# Tuning a minibinder against MmcQ

The target was the MmcQ protein from Bacillota.

Target sequence: MERKELLAYIEQKYQVQAEYLWQKFPTYAVFRQQANRKWFALVMTVPAAKLGLSGQGSEELLNVKLDPELVGLLKQMPGFLPAYHMNKATWISIRLKQIAAEQIKDLLAQSYDLTQK

Starting minibinder: NSPSDVANQRIPGGITRAHFVPFMEDLPELLKMIRELQHAEEIDRAALRRARRKHRRLVRVARRDGAPPAAFSLLAKLARILYQ

Structure prediction before any mutation:
């Protein structure tokens, strides 16, 4: 799933706008619940080297909040990384180019539900 | 006793160390089924039976393949939702 496609999907599905909180990191898009302002998604472009990955270029990442047991399981699967910048017990990083769009959308929905309360 | 958990997670391009791949391939469908049941305005009993059957199958797969404790903890949480 491409970054631009993902940003549009989140904005349309959840009726929210991306918030860019850091001038030094203009690609870091935060999405918050309307009622309680908790983060449910963070979209980032990160150099592969900063993630300990081989190769050149950047990774398009989505961070979501999930059940801790699911986070622990997903971290052992291809296409998932320990959460970049966030609590690694409750957040996970998804490599957008390696995970099917259907699964990305399902994990987003779980994060949205989890952060409503 | 120096834990080398990072070394176990850094097998680039190699075979995943997750011996419970079948469980992880099937789990998303069960999670989706449960979310749909929780968001429905009324209980769809056929969908509930399908989700319970899928849950039982995942328990068997997890036991067969020796899935990590987190898999069984998650399955127990899902059972509380499915067998209220």
């Amino acid at each position: 799933m491409e970054r631009k496609e993902l940003l549009a999907y989140i904005e349309q599905k959840y009726q929210v706008q991306a918030e860019y909180l850091w001038q030094k990191f203009p690609t870091y898009a935060v999405f918050r619940q309307q009622a309680n302002r908790k983060w449910f998604a963070l979209v980032m472009t990160v150099p592969a080297a900063k993630l300990g990955l081989s190769g050149q270029g950047s990774e398009e990442l989505l961070n979501v909040k999930l059940d801790p047991e699911l986070v622990g399981l997903l971290k052992q699967m291809p296409g998932f990384l320990p959460a970049y910048h966030m609590n690694k017990a409750t957040w996970i990083s998804i490599r957008l180019k390696q995970i099917a769009a259907e699964q990305i959308k399902d994990l987003l929905a779980q994060s949205y539900d989890l952060t409503q309360k | 006793n120096s834990p080398s958990d990072v070394a176990n997670q850094r097998i680039p391009g190699g075979i995943t160390r997750a011996h419970f791949v079948p469980f992880m391939e099937d789990l998303p469908e069960l999670l989706k089924m449960i979310r749909e049941l929780q968001h429905a305005e009324e209980i769809d009993r056929a969908a509930l039976r399908r989700a319970r059957r899928k849950h039982r199958r995942l328990v068997r797969v997890a036991r067969r393949d020796g899935a990590p404790p987190a898999a069984f903890s998650l399955l127990a949480k899902l059972a509380r939702i499915l067998y209220q």

Every structure and every judgment about binding here came from computation, not from experiment.

## The charged contacts

The first step, S73R, replaced a serine in the binder's fourth helix that rested against the target's Glu69. It was predicted to strengthen binding greatly and became the baseline. Arg73 kept that contact and added a salt bridge to Glu69, while the binder's Lys77 lost its own bridge to that residue. A long, positive side chain probably suited the glutamate better than a short, neutral one.

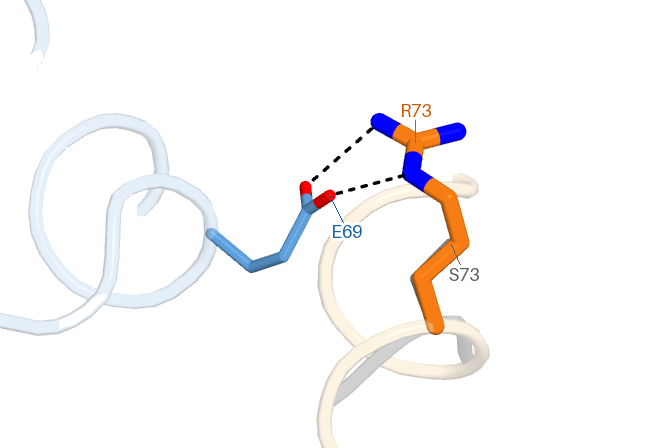
S73R beside the target's Glu69, with the old side chain in gray, the new one in orange and the target in blue. These views use one predicted model apiece and draw its polar contacts as dashes; the text follows the consensus of the predictions, so the two can differ.

On the same helix, K77R changed the lysine that still formed a salt bridge with the target's Asp67. The variant ranked far lower, and the model could not place it on the target reliably. Since the charge was unchanged, arginine's broader tip may have been a poor fit.

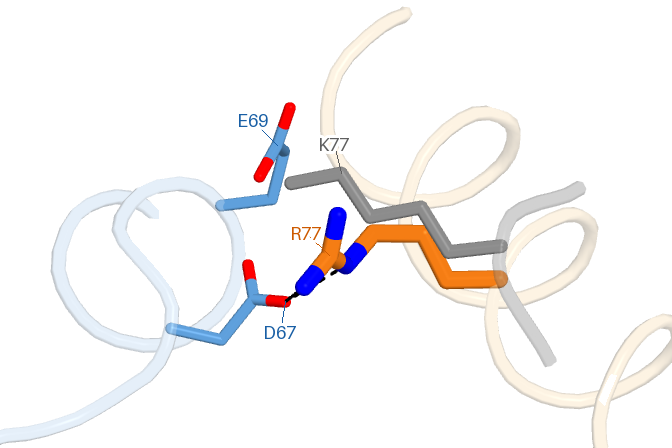
K77R with the target's Asp67 and Glu69.

Over on the binder's second helix, H39N swapped out a histidine that hydrogen-bonded to the target's Asp113. By the model, this design was less likely to bind. Asn39 also hydrogen-bonded to Asp113, so the contacts did not explain the drop.

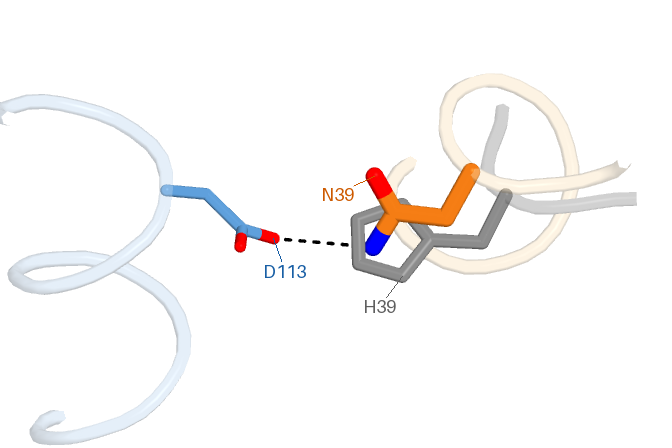
H39N next to the target's Asp113.

## The periphery: helix 1

N8T altered a position in the binder's first helix that had no stable contact with MmcQ. The ranking hardly moved, and the baseline kept Asn8. Threonine made no lasting contact either, which was probably why the exchange mattered so little.

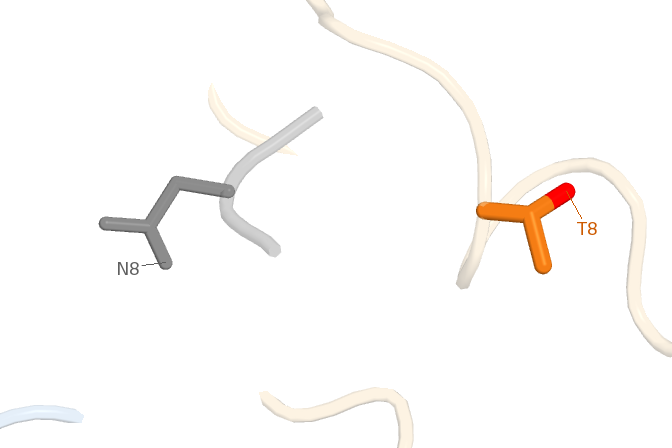
N8T, with the old binder overlaid on the new pose and no target residue near enough to draw.

## Opposite the target's Glu69, Leu70 and Asp113

Back in helix 4, L74K put lysine in place of a leucine that packed against the target's Leu70. Predicted binding weakened sharply, and no dependable bound arrangement emerged. The likely cost was bringing a charge into a hydrophobic contact, where it would have to shed water.

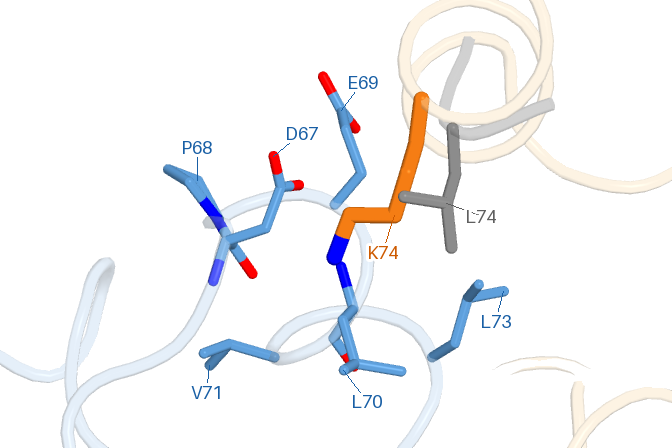
L74K overlaid on the baseline's pose, near target residues including Glu69, Leu70 and Leu73.

R73E reversed the charge of the binder arginine that paired with the target's Glu69. This variant fell far below the baseline, with no convincing placement on MmcQ. Two neighboring carboxylates would be expected to repel, which fitted arginine's advantage over both serine and glutamate here.

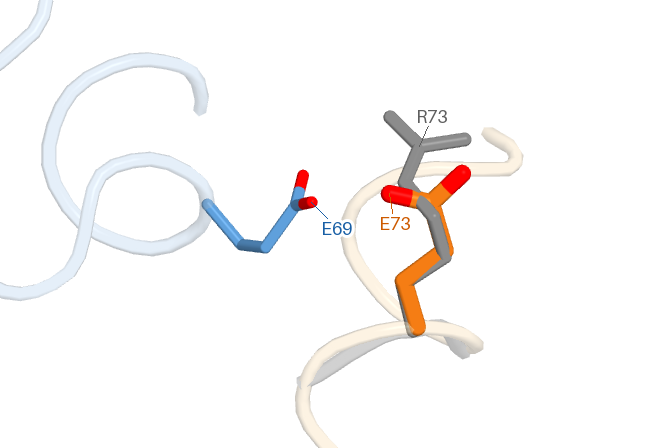
R73E overlaid on the baseline's pose, beside the target's Glu69.

The next step was R35K in helix 2, where the arginine lay against the target's Ala109 and formed a salt bridge with its Asp113. The model judged the mutant much less likely to bind and could not settle on a complex. Lysine is shorter and offers fewer hydrogen bonds, so it may have been unable to serve both partners. As at binder position 77, keeping the charge was not enough.

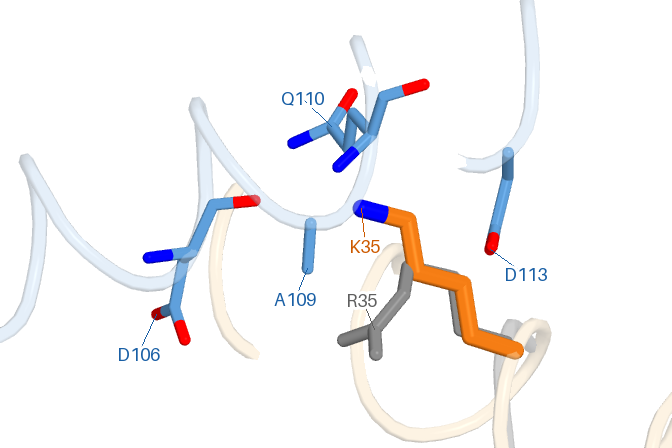
R35K overlaid on the baseline's pose, with the target's Asp106, Ala109, Gln110 and Asp113.

A70N enlarged a helix 4 alanine nestled against the target's Glu69 and Leu73. Predicted binding stayed about level, and the mutation was not kept. Asn70 held both contacts and added a hydrogen bond to Glu69, perhaps gaining no more than it lost by giving up bonds to water.

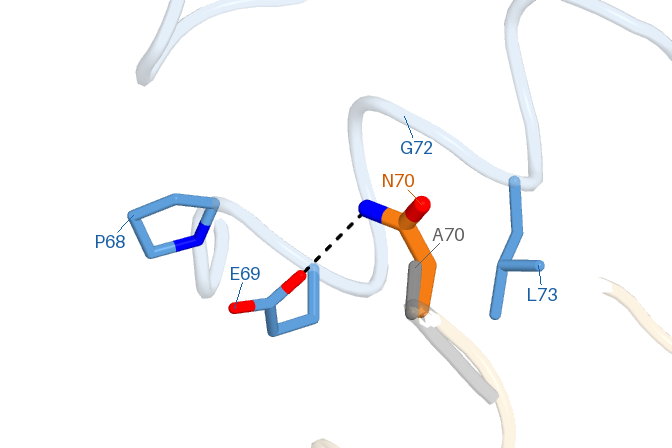
A70N among the target's Pro68, Glu69, Gly72 and Leu73.

A70V replaced the same alanine, again facing the target's Glu69 and Leu73. It ranked far lower. Yet Val70 touched both residues, and the target's Glu69 gained a contact with the binder's Leu74 and a salt bridge with its Lys77. The contacts therefore did not account for the loss. Because asparagine was tolerated, size alone was an unlikely cause; valine's branching right beside the backbone may have strained the helix or its fit.

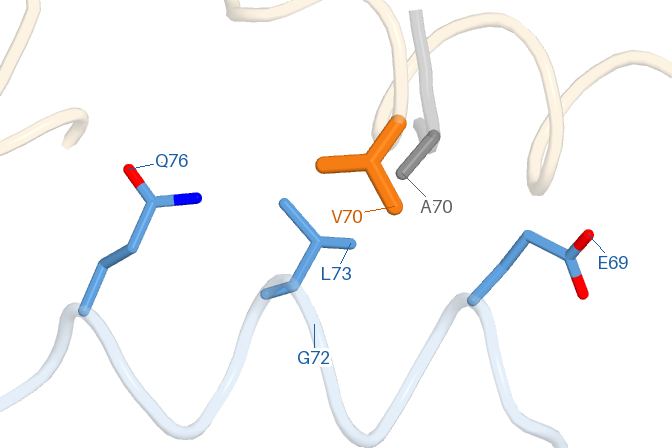
A70V among the target's Glu69, Gly72, Leu73 and Gln76.

## The loop after helix 2

E41P changed a binder loop glutamate that made no consistent contact with the target. The mutation was predicted to strengthen binding and joined S73R in the baseline. Pro41 had no steady partner on MmcQ either, so any explanation was indirect. Proline might have stiffened the loop, or removing a negative charge might have eased the approach to an acidic surface.

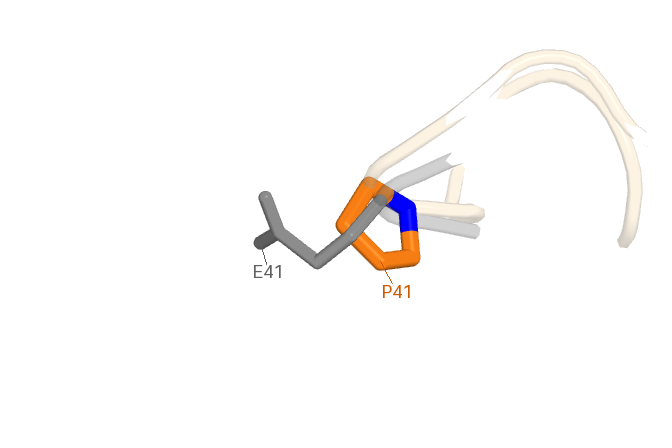
E41P, with no target residue close enough to show.

## Opposite the target's Asp67

K77N returned to the helix 4 lysine and its salt bridge with the target's Asp67. By the model, binding became far less likely, and the binder's position was left uncertain. Asparagine presumably lacked both the charge and the reach for that pairing. Together with K77R, this suggested that the site favored lysine's particular combination of a positive tip and a slender chain.

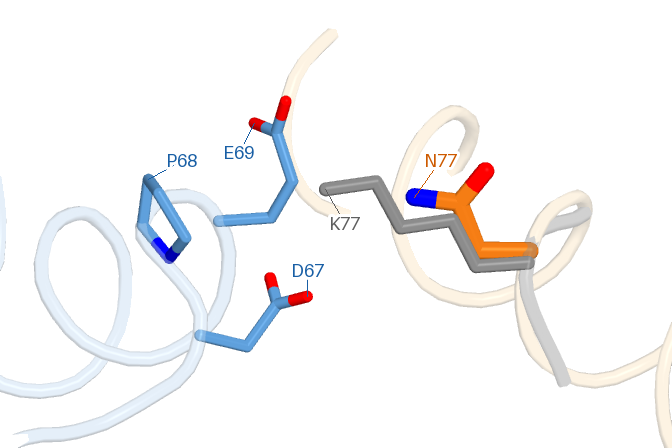
K77N overlaid on the baseline's pose, near the target's Asp67, Pro68 and Glu69.

## Along helix 2 and the loop before it

P28L replaced a proline within the binder's second helix that had no persistent target contact. The design ranked higher and became the new baseline. Leu28 packed against the target's Leu74 and Gln103. Elsewhere, the binder's Arg17 gained a hydrogen bond to the backbone of the target's Gln76. The binder's Leu31 now touched the target's Leu70, and traded its packing against the target's Gln110 for a hydrogen bond from its own backbone. Leucine probably helped by extending the hydrophobic surface, and perhaps also by removing a proline that disturbed the helix.

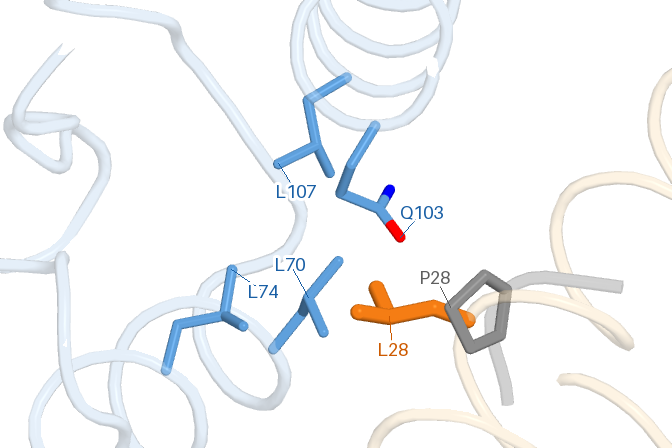
P28L with the target's Leu70, Leu74, Gln103 and Leu107.

Earlier in that helix, V21L lengthened a valine that leaned on the target's Met77. The prediction was essentially unchanged, so valine stayed. Leu21 reached the target's Pro78 as well as Met77, but the extra contact apparently added little.

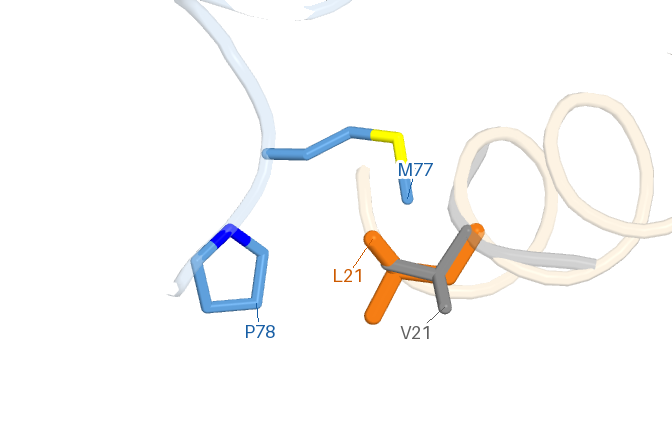
L21 from V21L, beside the target's Met77 and Pro78.

L31M exchanged the helix 2 leucine that touched the target's Leu70 and hydrogen-bonded through its backbone to the target's Gln110. It ranked alongside the baseline and was not carried forward. Met31 kept the packing but lost the hydrogen bond. The binder's Leu28 shifted from the target's Leu74 to its Leu70, and a salt bridge with the target's Asp106 passed from the binder's Lys32 to its Arg35. These gains and losses may have roughly canceled.

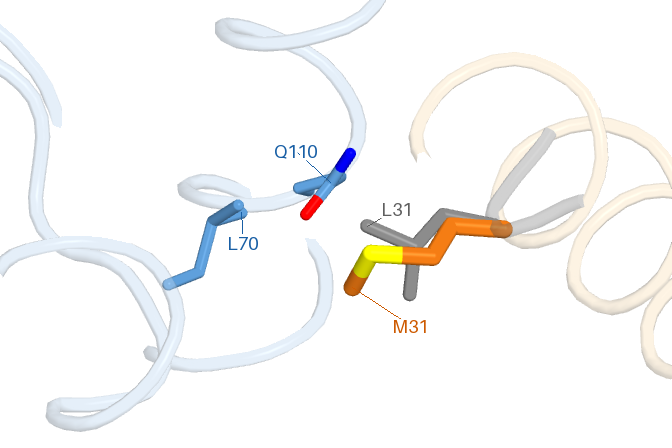
L31M with the target's Leu70 and Gln110.

In the loop before helix 2, I11E put a charge in place of an isoleucine that lay against the target's Gln76. The model found it about as likely to bind, and Ile11 remained. Glu11 only grazed Gln76, suggesting that this contact had contributed little.

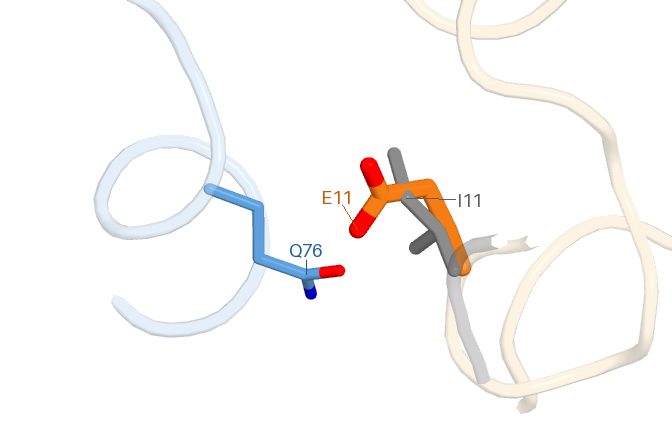
I11E near the target's Gln76.

V21I offered another substitute for the binder valine resting on the target's Met77. There was no appreciable change in rank, and the baseline stood. Like leucine, isoleucine touched the target's Met77 and Pro78, so valine seemed to supply enough hydrophobic surface already.

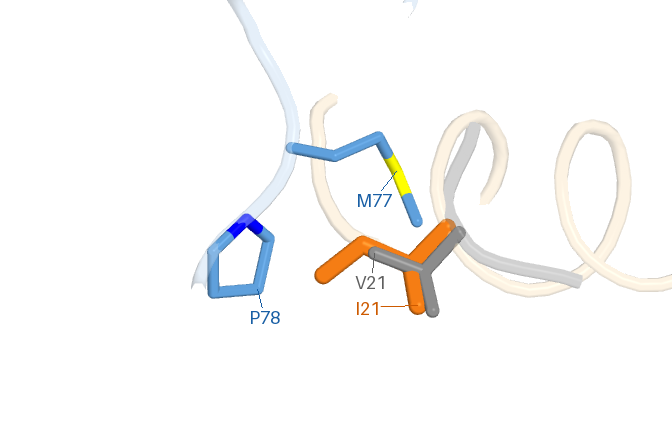
V21I beside the target's Met77 and Pro78.

## The whole interface

The best design combined S73R/E41P/P28L. It ranked far above the starting minibinder, and its interface was predicted with confidence.

Final sequence: NSPSDVANQRIPGGITRAHFVPFMEDLLELLKMIRELQHAPEIDRAALRRARRKHRRLVRVARRDGAPPAAFRLLAKLARILYQ

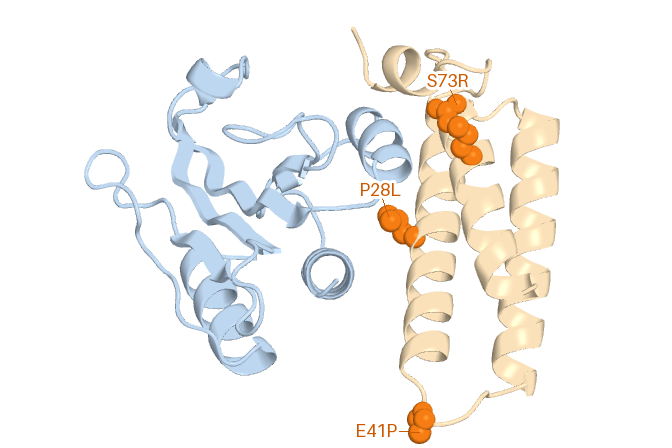
The final complex, with MmcQ in pale blue, the binder in pale orange and the side chains of S73R/E41P/P28L as orange spheres.

The predictions favored a hydrophobic center flanked by positive charges. The binder's Phe20, Val21, Met24, Leu28 and Leu31 on helix 2, its loop residue Pro68, and its Ala70, Ala71 and Leu74 on helix 4 together covered the target's Leu70, Leu73, Leu74 and Met77. Within that binder surface, leucine was preferred to proline at 28 and to lysine at 74, while positions 21 and 31 accepted similar hydrophobic residues.

Around the center, the model favored specific binder side chains for the target's acids: arginine at 73 for Glu69, lysine at 77 for Asp67, and arginine at 35 with histidine at 39 for Asp113. Away from the contacts, it preferred proline at binder position 41. The binder changes to avoid, by these predictions, were a negative charge at 73, a positive one at 74, valine at 70, asparagine at 39 or 77, and seemingly conservative swaps between lysine and arginine at 35 and 77.